Biochemist: What surface does this nanobody cover on its target, a nuclear transport factor 2 family protein from Comamonadaceae? Both chains are numbered sequentially, without an antibody numbering scheme.

Target: MSAVVQRYVAALNASDLEGIVALYAADATVEDPVGSEPKRGLETIRAFYAKALQLPLRVELQGEVRAVANEAAFAFTVSFEHQGRRTTIAPIDHFRFDAEGKIVSMRALFGPQNMHEL

Starting binder: DVQLVESGGGLVQPGGSLRLSCAASGFTFSSYPMGWFRQAPGKEREFIGSIWWSGSGAYYAVSEKGRFTISRDNSKNTLYLQMNSLRPEDTAVYYCAASKEVLLGVLPDYWGQGTLVTVSS

Modelled complex:
Amino acid sequence: MSAVVQRYVAALNASDLEGIVALYAADATVEDPVGSEPKRGLETIRAFYAKALQLPLRVELQGEVRAVANEAAFAFTVSFEHQGRRTTIAPIDHFRFDAEGKIVSMRALFGPQNMHEL
Amino acid sequence: DVQLVESGGGLVQPGGSLRLSCAASGFTFSSYPMGWFRQAPGKEREFIGSIWWSGSGAYYAVSEKGRFTISRDNSKNTLYLQMNSLRPEDTAVYYCAASKEVLLGVLPDYWGQGTLVTVSS
């Protein structure tokens, strides 16, 4: 489970769209942030990450990954620059895994108070 | 069919105020983050700010904070931009936008046609 989190972070930093999508189960959901309409299935998930990767991202894990049973949770920061403005988001993500170690559910916990322009 | 229609643009003197509206239809307005962008002549479209679906919390580009206020009325399917202390540099076409993602409005899913704001004496 922690290895999947490390691969997720690395793929985001490398703008590796197919590397991200490969971590997900075929029927997975992504709720980013929690409270938004869930993205369901690999094509919708691919479109979501393709949009997110239009700017280079800098992703850093914050502290240790919490992993137990078939679930993992981790804090991290995502930073990017657009038109000379740097934005940082500080979410906590939760993954639930299937028996094959694929992500079946991703939920990103953050709100406007976790978004900063530097 | 998703439609976003801006209104309230026009000519205003420097130092003046203007309120823009964006009427939305064709989607569940209360489920979407909304944002405002502008494009000055010869420049790229730039982000002004966004507001989450509940209206609780808005995020602004630092350069616009304190002069501009984004609000929404989910009962009227309407997004607002209150602009104060306007300067000639604020002259632009102003666009309403909607997105299913809170990617800070970098690439919204839907755009309005825009409303022109001219700040000139």

Structural biologist: It covers target loops around Pro33 and Phe110, a helix bearing Lys51, and strands carrying His82, Arg85 and Met115, mostly through CDR2 and CDR3. All the structures and outcomes here are computed predictions, untested by experiment.

Biochemist: What does W53N/Y59N do in round one?

Structural biologist: Binder Trp53 rests on target Pro33, Gly35 and Ser36, while Tyr59 touches target Met115 and hydrogen-bonds to Thr87. The pair is predicted to weaken binding. The binder cannot be placed reliably, perhaps because small polar asparagines replace broad rings.

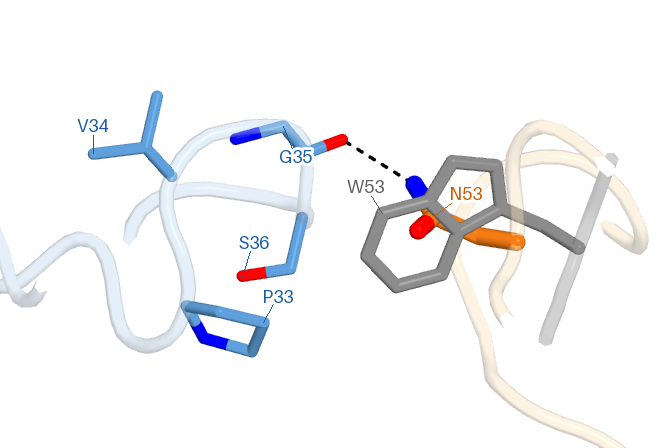
W53N near target Pro33, Val34, Gly35 and Ser36, with the old side chain gray, the new one orange and target residues blue. Here and below, any dashes link polar atoms that lie close in one sampled model; the discussion ignores those that don't recur across predictions.

Biochemist: And W52V/Y59Q?

Structural biologist: Binder Trp52 spans target Pro33, Phe110, Gly111, Pro112 and Met115, sharing that methionine with Tyr59. Binding is predicted to weaken, and no dependable arrangement emerges. Valine may be too small for this patch, though either mutation could be responsible.

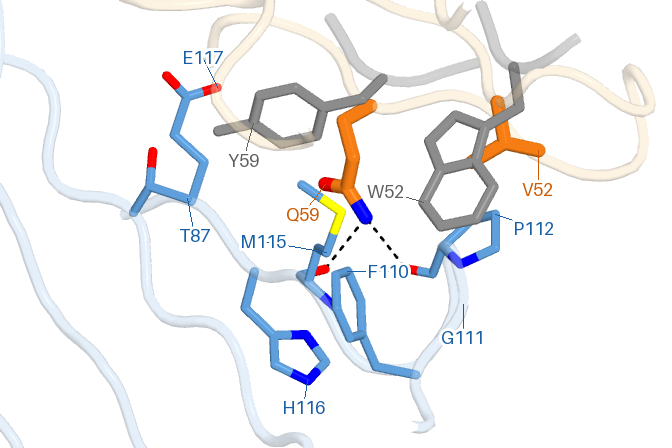
W52V/Y59Q beside target Thr87, Phe110, Pro112 and Met115.

Biochemist: What about Y59F/E101Y/V102L?

Structural biologist: Besides Tyr59, this changes binder Glu101, which touches target Phe48 and forms a salt bridge with Lys51, and binder Val102, which meets target Pro33 and Phe110. The prediction is weaker binding. The new contacts are uncertain, but losing the charge pair could contribute.

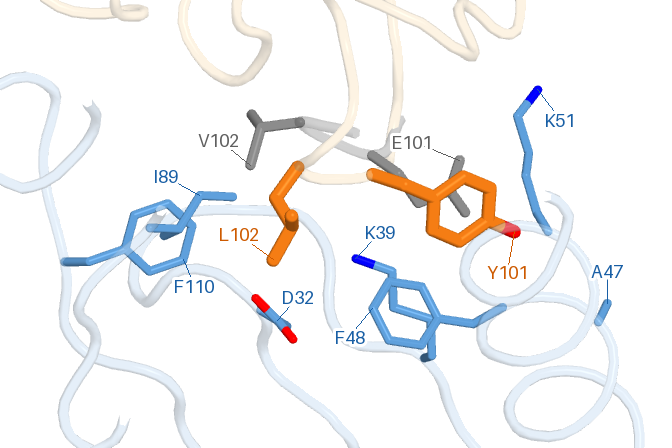
E101Y/V102L with target residues including Phe48, Lys51 and Phe110.

Biochemist: How does S54D/L107F compare with the start?

Structural biologist: Binder Ser54 has no consistent contact. Leu107 lies against target Lys51 and Gln54, with a backbone hydrogen bond to the lysine. These mutations are predicted to strengthen binding, giving the best design so far. Asp54 finds no steady partner, while Phe107 meets target Lys51 and Leu55. Its ring may suit that nonpolar surface, although its effect is not isolated. The backbone bond disappears, as does one from binder Arg45 to target Gln83.

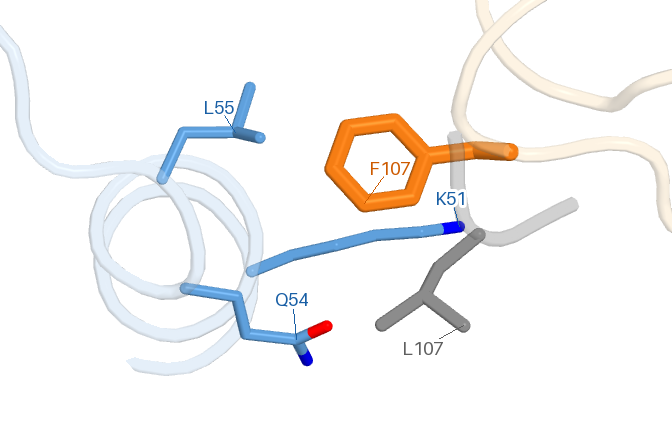
L107F beside target Lys51, Gln54 and Leu55.

Biochemist: On that background, what comes of S31R/P33V/Y59F?

Structural biologist: The binder's Ser31 and Pro33, in CDR1, lack steady contacts, and Tyr59 now lies along target Met115, His116 and Glu117. Binding is predicted to strengthen, so all three mutations carry forward. Phe59 keeps those neighbors, Val33 makes no lasting contact, and Arg31 grazes target Glu37. Binder Lys100 gains a salt bridge to Glu37, so the benefit may be indirect.

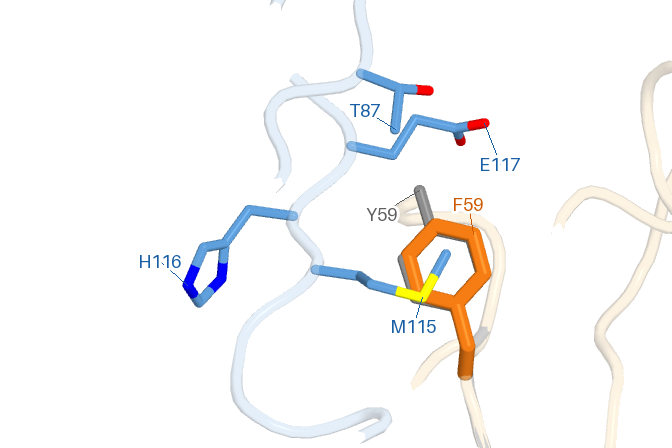
Y59F with target Thr87, Met115, His116 and Glu117.

Biochemist: What happens with W52Q/F107Q?

Structural biologist: Binder Trp52 still covers the target patch around Phe110, and Phe107 now touches target Lys51, Gln54 and Leu55. This round is predicted to weaken binding greatly. Gln52 retains only target Pro112, and Gln107 only Lys51, with hydrogen bonds. Those bonds apparently cannot make up for the lost aromatic coverage.

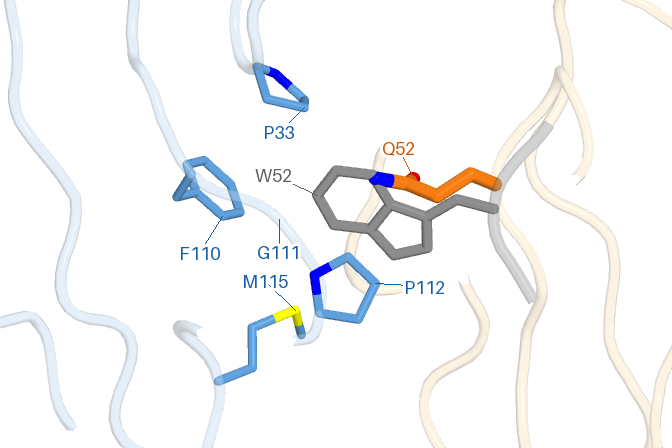
W52Q against target Pro33, Phe110, Gly111, Pro112 and Met115.

Biochemist: And G57L/K100H/F107S?

Structural biologist: Binder Gly57 brushes target Pro112, Lys100 pairs with target Glu37, and Phe107 sits against the target helix. Much weaker binding is predicted, without a trustworthy placement. Crowding at position 57, a lost charge pair or the missing ring could each matter.

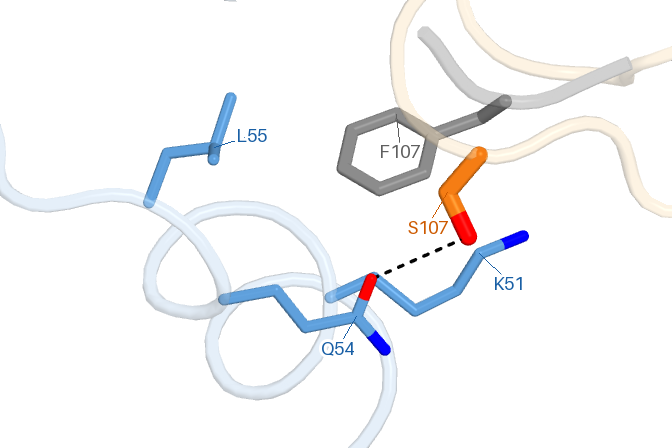
F107S near target Lys51, Gln54 and Leu55.

Biochemist: How does W52Y/L103W/F107Y fare?

Structural biologist: Along with those two aromatic residues, it replaces binder Leu103, which touches target Phe80. It is predicted to weaken binding sharply. Trp103 reaches target Ala52, Phe80 and Ile89, and Tyr107 hydrogen-bonds to the target backbone at Lys51 and Leu55. But Tyr52 keeps only target Gly111 and Pro112, a loss that may outweigh those additions.

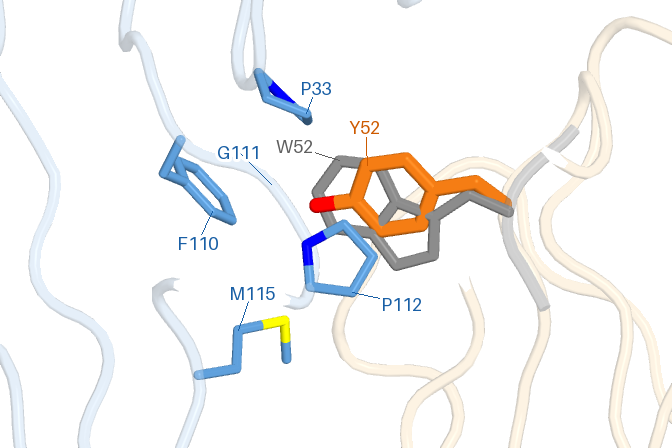
W52Y beside target Pro33, Phe110, Gly111, Pro112 and Met115.

Biochemist: What about L103F/D109Y?

Structural biologist: Binder Leu103 meets target Phe80, and Asp109, which initially formed a salt bridge with target Lys51, now only skims it. The pair is predicted to weaken binding substantially. Phe103 adds target Ile89 and Tyr109 hydrogen-bonds to Lys51, so the contacts do not explain the drop. Extra bulk or the lost negative charge might.

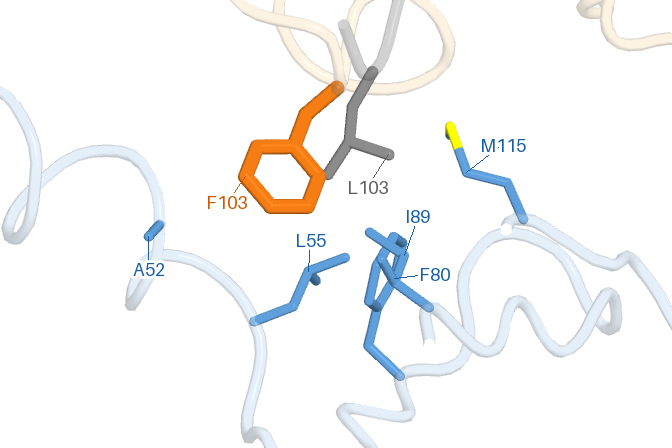
L103F among target Ala52, Leu55, Phe80, Ile89 and Met115.

Biochemist: And the round with W52Y/F59L/L103W?

Structural biologist: Binder Trp52 covers its loop patch, Phe59 follows the target strand from Met115 to Glu117, and Leu103 touches target Phe80. Predicted binding weakens markedly. Tyr52 again holds only target Gly111 and Pro112, Leu59 scarcely reaches Met115, and Trp103 meets target Ala52 and Phe80. Reduced coverage by CDR2 is a plausible cause.

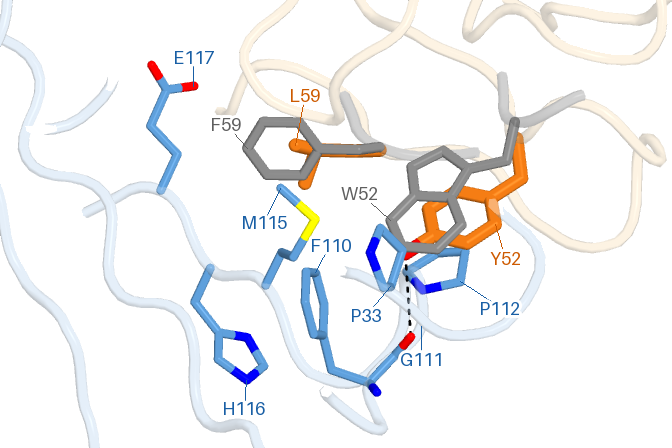
W52Y/F59L with target Pro33, Phe110, Pro112, Met115 and Glu117.

Biochemist: What does L103I/V106L do?

Structural biologist: Binder Leu103 sits on target Phe80, and Val106 on target Leu55 and His82. The mutations are predicted to weaken binding. Ile103 adds target Ile89, Leu106 trades Leu55 for Phe80, and binder Phe107 loses target Lys51. Polar contacts appear elsewhere, yet CDR3 seems sensitive to shape even when its side chains stay aliphatic.

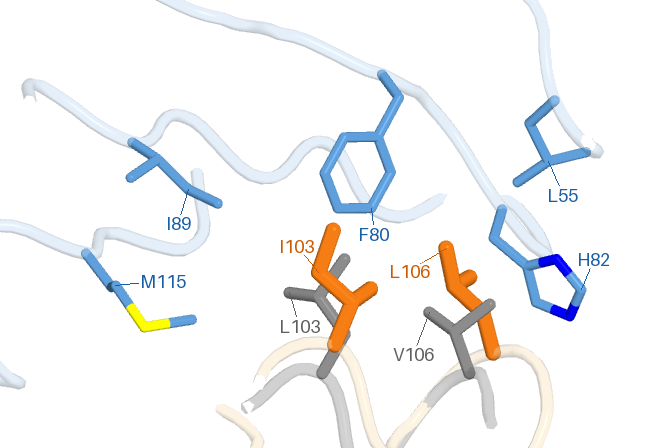
L103I/V106L near target Leu55, Phe80, His82 and Ile89.

Biochemist: How about K100L/G105P?

Structural biologist: Binder Lys100 bridges to target Glu37, and Gly105 lightly touches target His82. Predicted binding is essentially unchanged, and the best design so far stays. Leu100 has no steady partner, Pro105 makes a backbone hydrogen bond to His82, and binder Phe107 loses target Gln54 and Leu55. Gains and losses may cancel, or the salt bridge may contribute little.

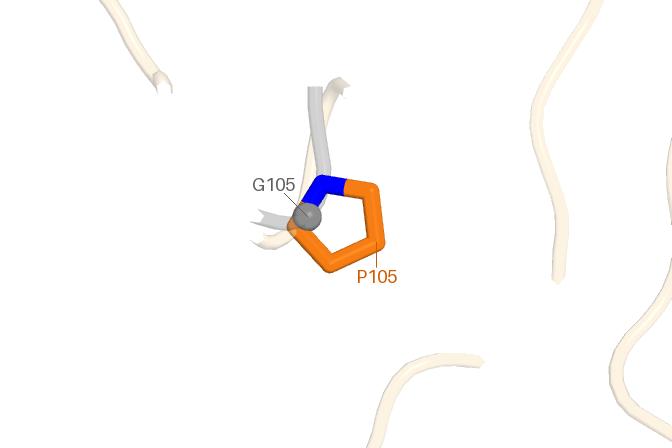
G105P, with no target residue close enough to be drawn.

Biochemist: What follows from W52Y/F107M?

Structural biologist: Binder Trp52 spans the target loops and Met115, while Phe107 covers target Lys51, Gln54 and Leu55. Replacing both is predicted to weaken binding greatly. Tyr52 touches target Pro33, Gly111 and Pro112 and hydrogen-bonds to the Phe110 backbone, but loses Met115. Met107 keeps only target Lys51. Both replacements probably bury too little surface.

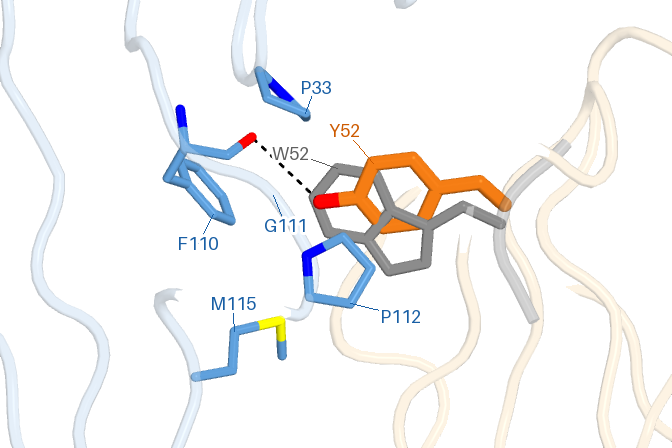
W52Y with target Pro33, Phe110, Gly111, Pro112 and Met115.

Biochemist: And G57V/F107T?

Structural biologist: Binder Gly57 just reaches target Pro112, and Phe107 leans on the target helix. Weaker binding is predicted. Val57 still only brushes Pro112, and Thr107 makes glancing contact with target Lys51 and Gln54. Contacts shift elsewhere too, with binder Val62 losing its hydrogen bond to target Glu117. Threonine may be too short to stand in for the ring.

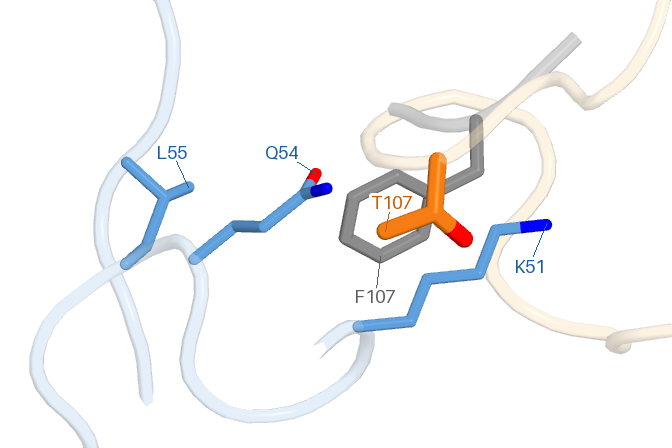
F107T beside target Lys51, Gln54 and Leu55.

Biochemist: What about W52N/G57D?

Structural biologist: Both binder residues border target Pro112, Trp52 as part of its broad patch and Gly57 only faintly. Binding is predicted to weaken severely, leaving the binder's position unresolved. Losing the indole ring is a likely cause, given the other substitutions there, though the aspartate could add to it.

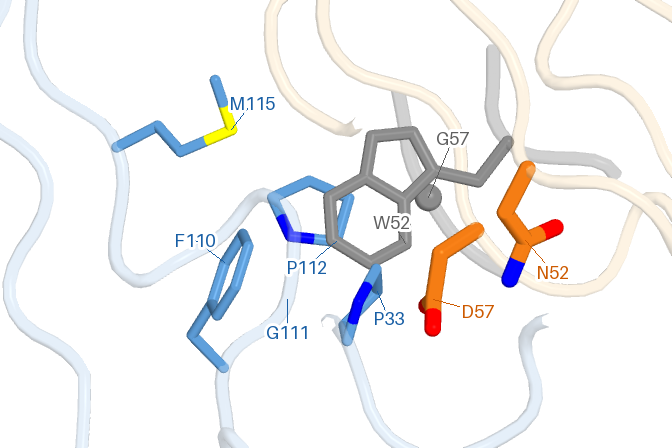
W52N/G57D near target Pro33, Phe110, Pro112 and Met115.

Biochemist: How does G57W/E101W/L103W turn out?

Structural biologist: Binder Gly57 is beside target Pro112, Glu101 pairs with target Lys51, and Leu103 contacts target Phe80. The combination is predicted to weaken binding heavily. No reliable complex is available to inspect, but three tryptophans could overcrowd the interface while removing a salt bridge.

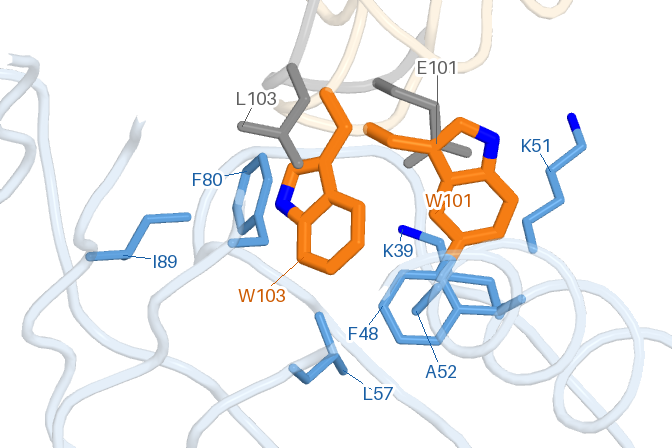
E101W/L103W with target residues including Phe48, Lys51, Phe80 and Ile89.

Biochemist: And F59Y/E101D?

Structural biologist: Binder Phe59 touches target Met115, His116 and Glu117, while Glu101 both lies against target Lys51 and pairs with its charge. This is predicted to strengthen binding, and both mutations are kept. Tyr59, the starting residue restored, contacts Met115 and His116, and Asp101 retains just the salt bridge. The shorter acid may hold that pairing with less flexibility, but the contacts do not explain the gain, and neither mutation is tested alone.

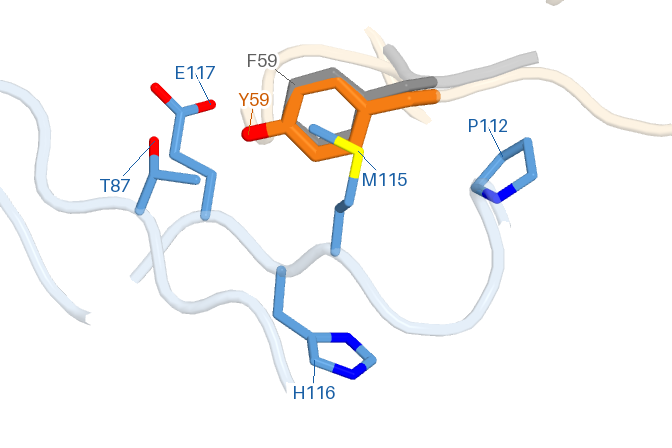
F59Y beside target Thr87, Pro112, Met115, His116 and Glu117.

Biochemist: Which design ranks highest overall?

Structural biologist: That one, carrying S31R/P33V/S54D/E101D/L107F. It is predicted to bind far more strongly than the start, with a confidently modelled interface.

Its sequence is: DVQLVESGGGLVQPGGSLRLSCAASGFTFSRYVMGWFRQAPGKEREFIGSIWWDGSGAYYAVSEKGRFTISRDNSKNTLYLQMNSLRPEDTAVYYCAASKDVLLGVFPDYWGQGTLVTVSS

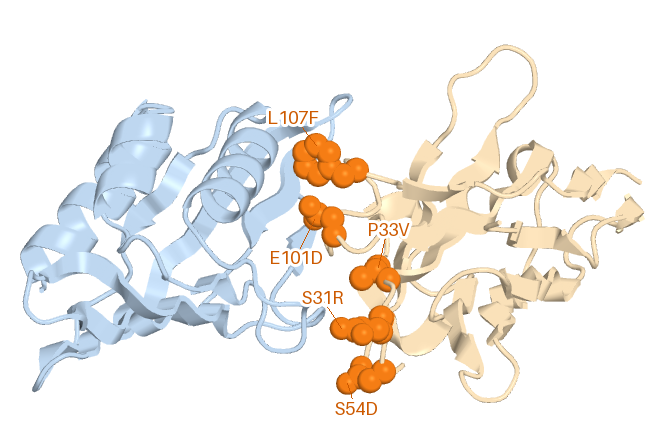
The whole final complex, with the target pale blue, the binder pale orange and side chains that differ from the start as orange spheres.

Biochemist: So what does this target want from a binder?

Structural biologist: The predictions favor broad aromatic coverage from CDR2: Trp52 across target Pro33, Phe110 to Pro112 and Met115, Trp53 on the target's Pro33 loop, and tyrosine or phenylalanine at binder position 59 along target Met115 and His116. In CDR3 they favor Phe107 against target Lys51, Gln54 and Leu55, with modest aliphatic residues nearby: Val102 on target Pro33 and Phe110, Leu103 on target Phe80, and Val106 on target Leu55 and His82.

They also favor an acid at binder position 101 facing target Lys51. The best design keeps framework Glu46 paired with target Arg85 and Val62 against target Glu117, while its Lys100 bridge to target Glu37 appears replaceable.

Because the mutations come in groups, individual preferences remain inferences. Still, the predictions argue against replacing Trp52, even with tyrosine, removing the rings at binder positions 59 and 107, or enlarging positions 57 and 103. Extra hydrogen bonds seem a poor trade for well-fitted nonpolar contact on this surface.